# A minibinder for a CheW-like domain

The target is a CheW-like domain-containing protein from Micromonosporaceae.

Target sequence: MVQPGQIAPSTEGTAGDDSLVFRAGALLCALRLGEVIETMRPLATHPLAGTPAFVTGICIMRGAPTLVIDVARLLGGAEARVTRFVAVRTDRGPVALATGEIQGVRAIGTGAAGHHEALLGEAPARLVAGVGTIDAAPVLVLRSMRLVPDEVWAAAAATAVPA

Starting binder: GREGERERERERERERERLMEEIREEIRERIEELKQAPREEMFGLFYEIMDLIYEYILRKSGGGELNEDDRLVFFHMFIEILVIIQRTLEARQ

The predicted pose of the binder on its target:
């Protein structure tokens, strides 16, 4: 069965620095294709008690309970329309990012590494790899591996054990 | 005496407030300049604005290193200025 809207990373004919570009509220964001598992339509999601507002909840993705993270809210913005899920790799297993429209796959170079990224602090540094551009428009390059804070993983584990 | 010390302290506080307002005003002016700039100049202005924001936060914290709360403020401003750039470019389309 072919999932609607799935984008298979195209690594056979392109450089390994290709990124999936998508919206999160007003911003364009990007993830290196190596961090992306697949894209799909939004899935039914059940709220998870005791988590920050950027945690939409748990969905069932390919038969497995999967955390859903709203990227616009994660970046500190107001809720934005969610039109896609992007399944990504993390250090603790797959997670679904709730995003806006997928723009496509582009090679995104981060310019001279912003000395300002070093100033972001520990938590934002886990999330932001840098800033790139598409036609001078900013693209925020994210990191997926440690995107979910440890306390969210702990809350998810506690919910998996309820009586 | 004590009255003179209180007056000098009030003067220093007013001077700090004046400086901080001047930096805030410069930030506002640069943001307006950003909104009017050609697209190829926007990232240069972005970094100039972020330098001013860093200076503002640093002076507000007493001139030392930024603590974690200050860095979070810096991050939110970083995101906000990027949003301004994106919205400006979209409005021109």
């Amino acid at each position: 069965m072919v999932q609607p809207g799935q984008i298979a990373p195209s690594t056979e004919g392109t450089a390994g620095d290709d990124s999936l570009v998508f919206r999160a509220g007003a911003l364009l964001c990007a993830l290196r294709l190596g961090e992306v598992i697949e894209t799909m339509r939004p899935l039914a999601t059940h709220p998870l008690a005791g988590t920050p507002a950027f945690v939409t909840g748990i969905c069932i993705m390919r038969g497995a309970p999967t955390l859903v993270i709203d990227v616009a809210r994660l970046l500190g913005g107001a809720e934005a329309r969610v039109t896609r899920f992007v399944a990504v790799r993390t250090d603790r297993g797959p997670v679904a990012l709730a995003t806006g429209e997928i723009q496509g796959v582009r090679a995104i170079g981060t310019g001279a590494a912003g000395h300002h990224e070093a100033l972001l602090g520990e938590a934002p540094a886990r999330l932001v790899a840098g800033v790139g551009t598409i036609d001078a428009a900013p693209v925020l390059v994210l990191r997926s591996m440690r995107l979910v804070p440890d306390e969210v993983w702990a809350a998810a584990a506690a919910t998996a054990v309820p009586a | 005496g004590r009255e003179g010390e209180r007056e000098r302290e009030r003067e220093r506080e007013r001077e700090r407030e004046r400086l901080m307002e001047e930096i805030r005003e410069e930030i506002r002016e640069r943001i307006e300049e950003l909104k009017q700039a050609p697209r190829e100049e926007m990232f240069g202005l972005f970094y100039e604005i972020m330098d001013l924001i860093y200076e503002y936060i640093l002076r507000k914290s007493g001139g030392g290193e930024l603590n974690e709360d200050d860095r979070l403020v810096f991050f939110h401003m970083f995101i906000e200025i990027l949003v301004i750039i994106q919205r400006t470019l979209e409005a021109r389309q």

All structures and outcomes here are computed predictions about the binding interface, not measurements.

## Helix 3 and the target's strands

What does the change I85V do on binder helix 3, where Ile85 rests against target Pro138? Predicted affinity is about the same. Valine still reaches the proline, so isoleucine's extra carbon seems dispensable. The parent sequence, meaning the best design so far, is replaced only when a variant outranks it.

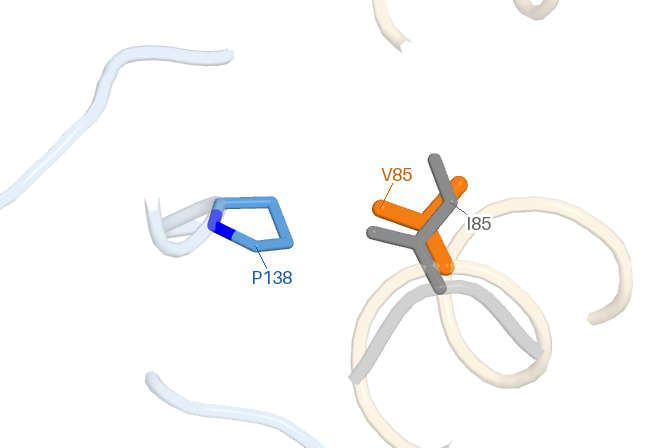
I85V beside target Pro138, with the old side chain gray, the new one orange and the target blue. Only one of the repeated predictions is pictured each time, with dashes for its possible hydrogen bonds; the text counts only contacts that most of the models share.

How does Q86D fare, given that binder Gln86 only grazes target Arg23, Ala26, Ala137 and Pro138? The calculation has no clear preference. Aspartate forms a salt bridge with target Arg23, but the cost of drawing charges away from water may cancel the benefit.

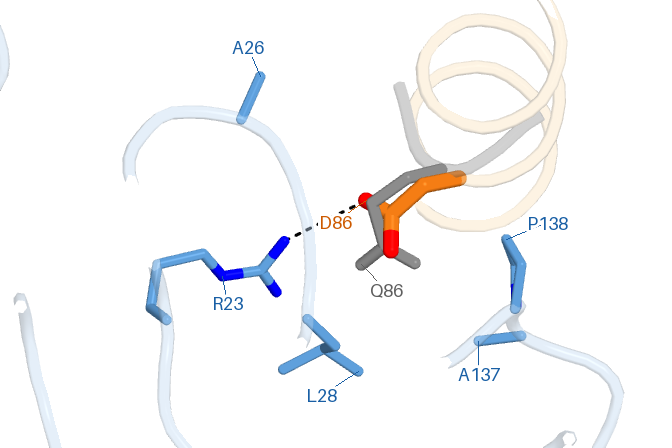
Q86D among target Arg23, Ala26, Leu28, Ala137 and Pro138.

## The surface from target Leu119 to Pro138

What happens when R71Y, F74W, F75M and L82M come together? Binder Arg71 hydrogen-bonds to the backbone of target Leu119 and touches Gly121. Binder Phe74 covers target Leu119 and Leu120, binder Phe75 meets target Leu120 and Pro124, and binder Leu82 sits on target Val131 and Pro138.

Predicted affinity is far lower, and the variant cannot be placed reliably on the target. Reshaping so much of helix 3 probably spoils its fit, though no single change can be blamed.

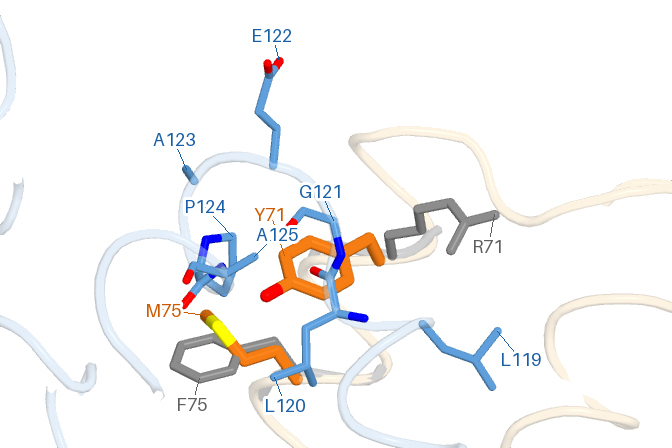
R71Y and F75M laid onto the parent sequence's pose, near target Leu119, Leu120, Gly121 and Pro124.

Does Y54S matter on binder helix 2, where Tyr54 leans on target Leu119? Binding is predicted to stay much the same. Serine scarcely reaches the leucine, while binder Tyr47 picks up target Ala113. The lost packing may be minor or offset.

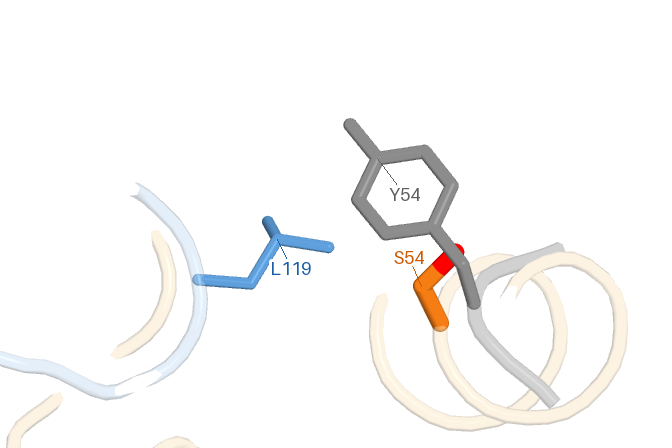
Y54S next to target Leu119.

What follows from F74Y and L82R, which alter the binder's ring on target Leu119 and Leu120 and its leucine on target Val131 and Pro138? This variant is expected to be a much weaker binder. No dependable bound structure emerges. A charge on a nonpolar patch is a plausible cause, but the pair does not isolate it.

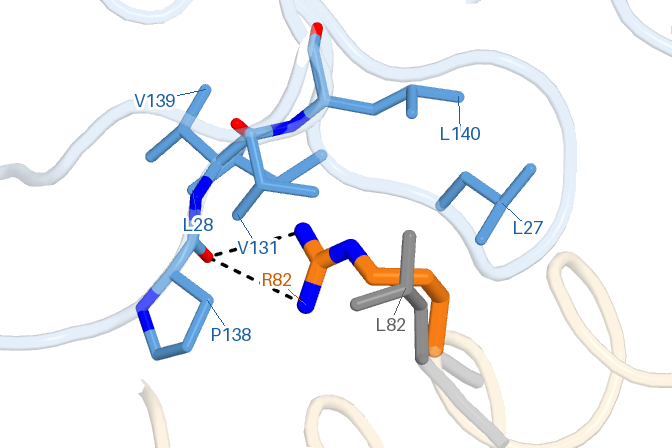
L82R with target Leu27, Val131, Pro138 and Leu140.

What if F74V shrinks that same ring while V83R replaces the binder valine touching target Ala26 and Leu27? The modelled interface is about as good as before. Binder Val74 only brushes target Leu119 and Leu120, while binder Arg83 retains target Leu27 and hydrogen-bonds to the backbone of target Leu75. Binder Tyr47 and Met50 also reach target Leu119, perhaps compensating for the missing ring.

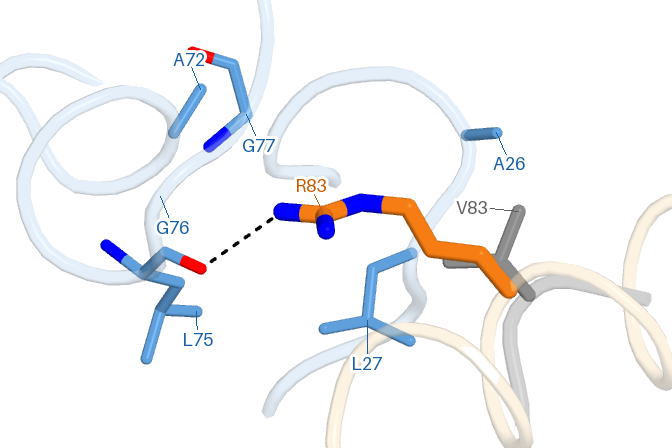
V83R near target Ala26, Leu27, Leu75 and Gly76.

How does L82F alone affect the binder's fit against target Val131 and Pro138? It is predicted to weaken binding greatly. Phenylalanine keeps both partners and adds target Val139 and Leu140, and binder Gln86 gains hydrogen bonds to the target backbone. These contacts do not explain the loss. Possibly the site suits leucine's particular shape and takes a rigid ring only with strain.

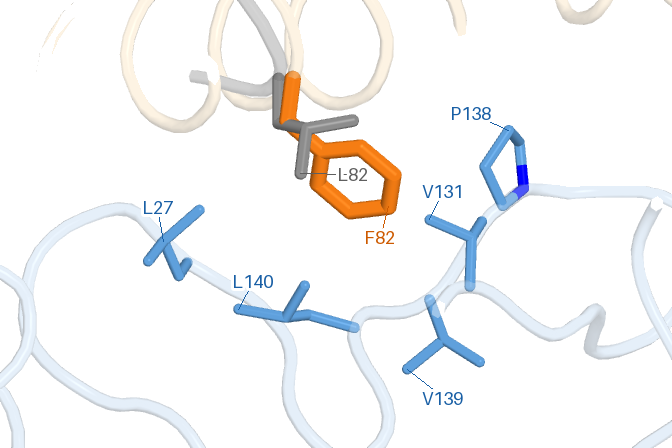
L82F against target Val131, Pro138, Val139 and Leu140.

## Along helix 3, from target Leu120 to Arg23

What comes of pairing F74Y, over target Leu119 and Leu120, with E90D, at the binder's salt bridge to target Arg23? Predicted affinity is higher, and this variant becomes the parent sequence. Both new residues keep their predecessors' partners. Binder Arg71 adds a hydrogen bond to the backbone of target Ala118, and binder Gln86 settles against target Arg23. The helix may sit more snugly, but neither change can be credited alone.

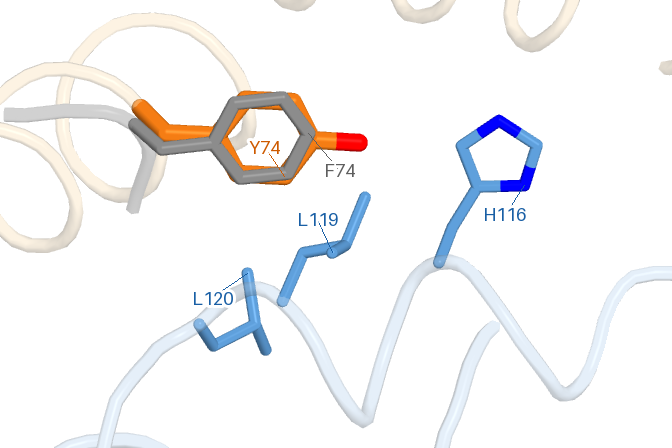
F74Y beside target His116, Leu119 and Leu120.

What about M50S with F75L, where binder Met50 now only skims target His116 and binder Phe75 lies on target Leu120 and Pro124? The modelled interface deteriorates sharply. The new leucine keeps target Leu120 but trades Pro124 for Val128. Binder Ile79 shifts from target Leu27 to target Leu75, and the contacts just gained by binder Arg71 and Gln86 disappear. The ring may help seat the whole helix, although M50S could contribute too.

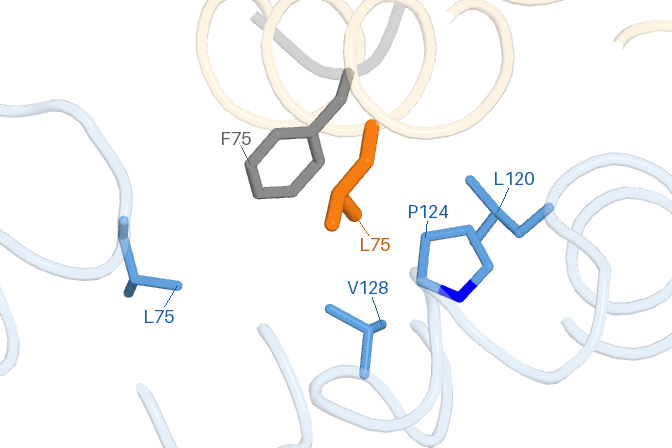
Binder F75L with target Leu75, Leu120, Pro124 and Val128.

Does V83A, trimming the binder side chain on target Leu27, make a difference? Predicted affinity hardly moves. Alanine still touches that leucine, suggesting that little bulk is needed here.

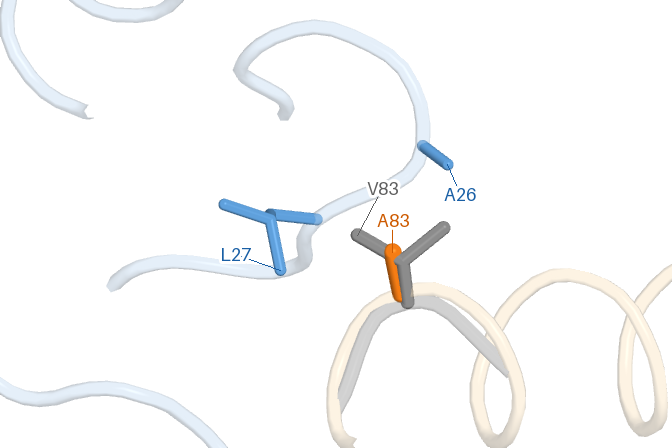
V83A beside target Ala26 and Leu27.

What does Q86N do now that binder Gln86 lies against target Arg23, Ala26 and Leu28? The calculation rates it level with the parent sequence. The shorter amide exchanges that packing for a hydrogen bond to the backbone of target Leu28, apparently an even trade.

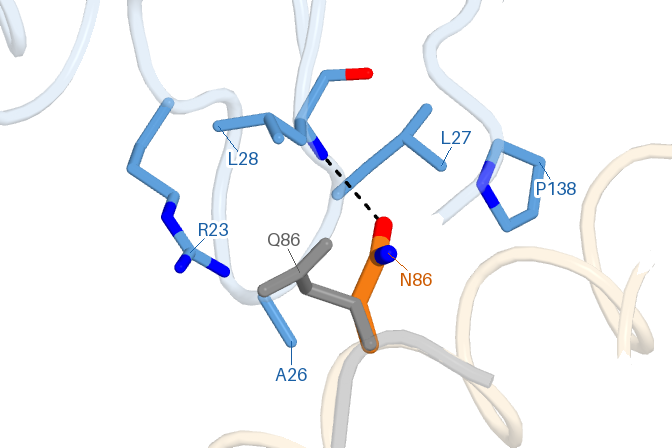
Q86N near target Arg23, Ala26 and Leu28.

And how does Q86V fare in place of the same glutamine and its contacts? It is disfavored by the calculation. Valine meets target Pro138 instead, binder Asp90 loses its salt bridge to target Arg23, and binder Arg71 lets go of target Ala118. Since aspartate and asparagine are tolerated, this position seems to prefer a polar group.

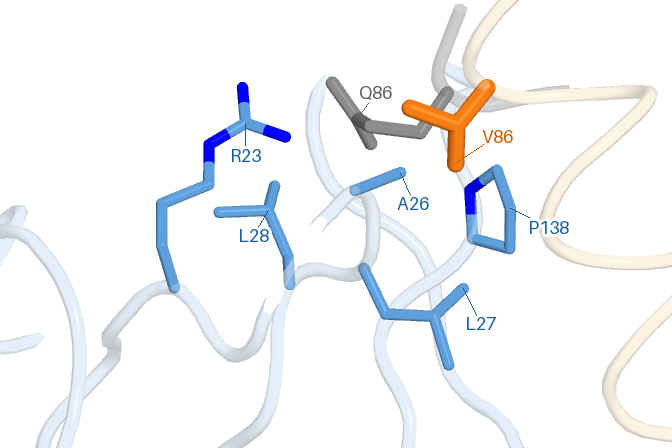
Q86V with target Arg23, Ala26, Leu28 and Pro138.

What is the effect of R71H, where binder Arg71 bonds to the target backbone at Ala118 and Leu119 and touches Gly121? The variant is expected to bind about equally well. Histidine keeps the bond to target Leu119 and lies against Leu119, Leu120 and Gly121, which may make up for the lost bond.

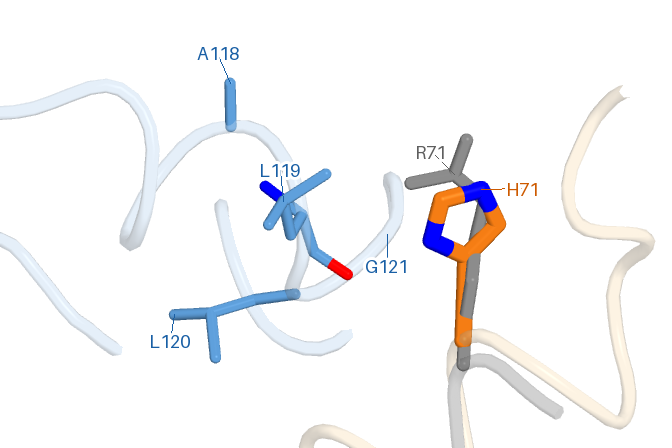
R71H alongside target Ala118, Leu119, Leu120 and Gly121.

How does helix 3 respond to Y74Q, F78P, I85M and R87S together? Binder Tyr74 covers target Leu119 and Leu120, and binder Phe78 spans target Leu120 and Val131. Binder Ile85 and Arg87 touch target Pro138 and Ala26, respectively.

The combination is predicted to weaken binding severely, leaving no trustworthy placement on the target. Proline is a likely cause, since it removes a central ring and interrupts helical hydrogen bonding, but its effect is not separated from the others.

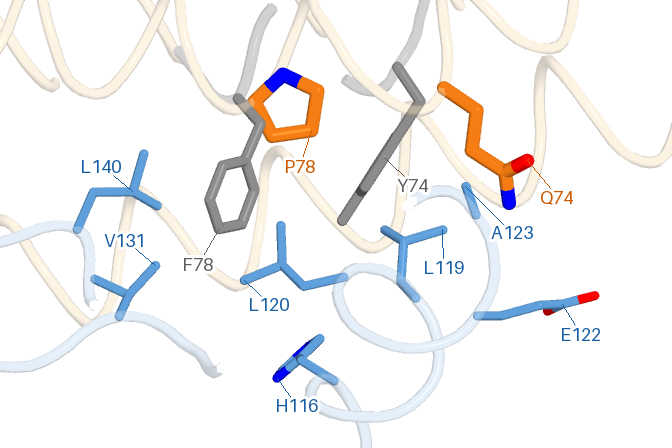
Y74Q and F78P near target Leu119, Leu120, Val131 and Leu140.

## Around target Val131, Pro138 and Leu28

What does L82K do where binder Leu82 nestles among target Val131, Pro138 and Leu140? Predicted affinity is much lower. Lysine hydrogen-bonds to the backbone of target Pro138 and touches Pro138, Val139 and Leu140, but leaves Val131. That bond probably cannot repay burying a charge and losing leucine's fit.

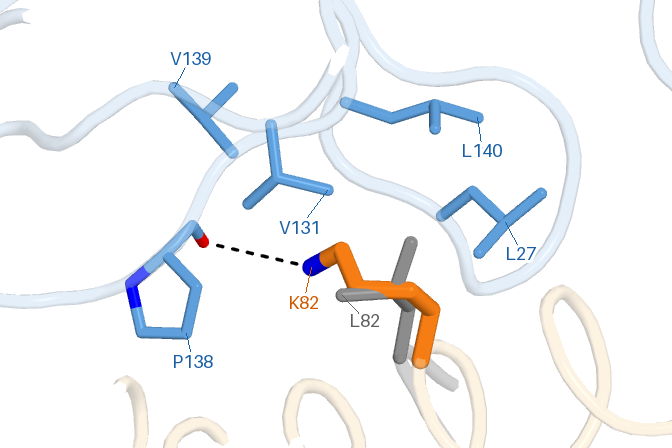
L82K among target Val131, Pro138, Val139 and Leu140.

How does F43M fare on binder helix 2, where Phe43 covers target Val131, Thr133 and Pro138? The modelled interface improves, and the change joins the parent sequence. Methionine touches the same residues, and binder Arg71 loses its bond to target Ala118, so the contacts do not account for the gain. A flexible chain may follow this surface more comfortably than a ring.

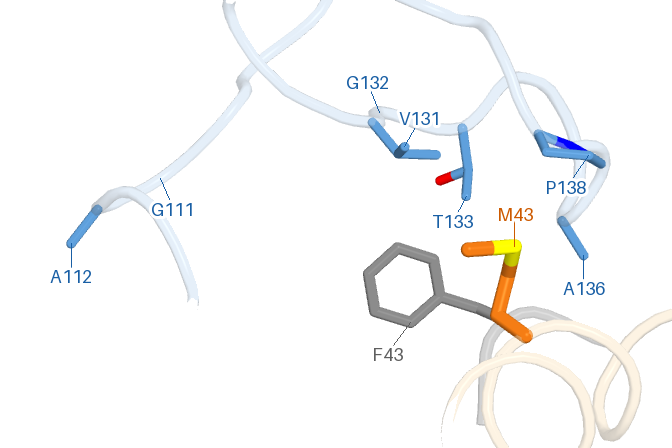
F43M over target Val131, Thr133 and Pro138.

What happens when V83A and Q86N are combined, with binder Val83 on target Leu27 and binder Gln86 on target Arg23, Ala26 and Leu28? Predicted binding is essentially unchanged. Both new residues touch target Leu27, and asparagine bonds to the target backbone at Leu28 and Pro138. Binder Ile79 gains target Leu140 while binder Met43 loses target Val131, so gains and losses may balance.

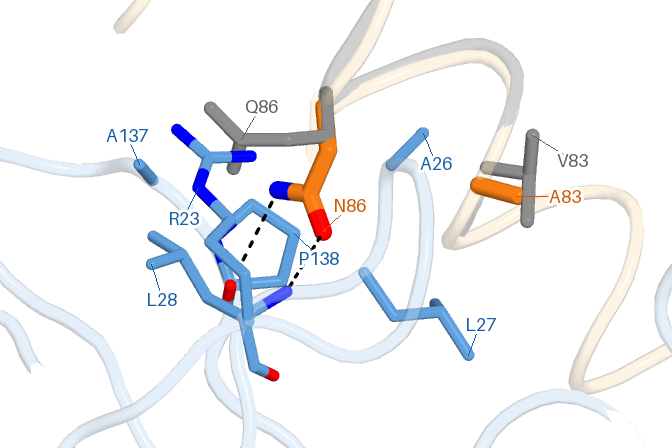
Q86N and V83A with target Ala26, Leu27, Leu28 and Pro138.

What if Q86N, replacing that same glutamine, comes with I27M, L45M and D70L? Binder Ile27, Leu45 and Asp70, on helices 1, 2 and 3, have no lasting contact with the target.

This variant is favored by the calculation and is carried forward. Binder Asn86 rests on target Leu28 and bonds to the target backbone at Leu28 and Pro138, while binder Ile79 gains target Leu140. The other new residues still make no consistent contact. Q86N was neutral earlier, so they may help indirectly through the binder's fold, but the credit cannot be divided.

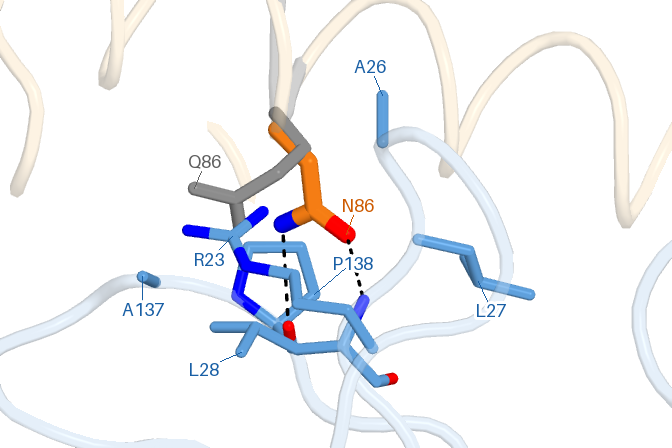
Q86N amid target Arg23, Ala26, Leu28 and Pro138.

## The whole interface

The best design carries I27M, F43M, L45M, D70L, F74Y, Q86N and E90D. Its predicted affinity is far higher than the starting binder's, and its interface is modelled with confidence.

Final binder: GREGERERERERERERERLMEEIREEMRERIEELKQAPREEMMGMFYEIMDLIYEYILRKSGGGELNEDLRLVYFHMFIEILVIINRTLDARQ

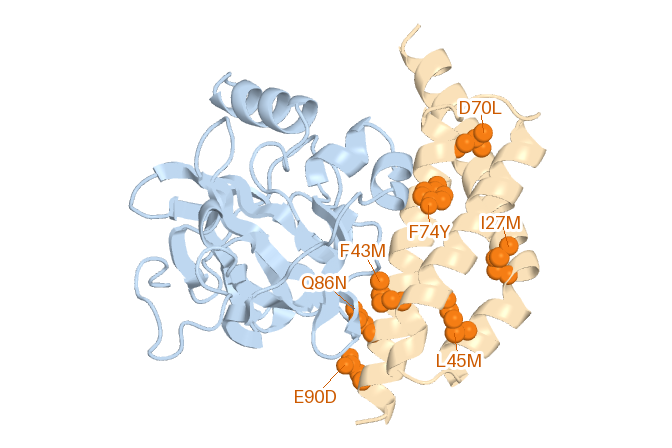
The final complex, with the target pale blue, the binder pale orange and side chains that differ from the start as orange spheres.

The predictions favor a nonpolar stripe on binder helix 3, with Phe75, Phe78, Ile79 and Leu82 covering target Leu120, Pro124, Val131, Pro138 and Leu140. Leucine at 82 has the clearest support, while the evidence for the rings at 75 and 78 comes from combined changes. Nearby, methionine is preferred to phenylalanine at binder position 43.

Around this core, the favored design places polar groups: binder Arg39, Arg71 and Asn86 bond to the target backbone, binder Asp51 to target His116, and binder Asp90 to target Arg23. Binder Tyr74 and Asp90 are favored as a pair, and positions 54, 71, 83 and 85 accept smaller side chains.

The calculations argue against a ring or positive charge at binder position 82, valine at 86, and probably proline within helix 3. Added contacts alone are a poor guide to higher predicted affinity.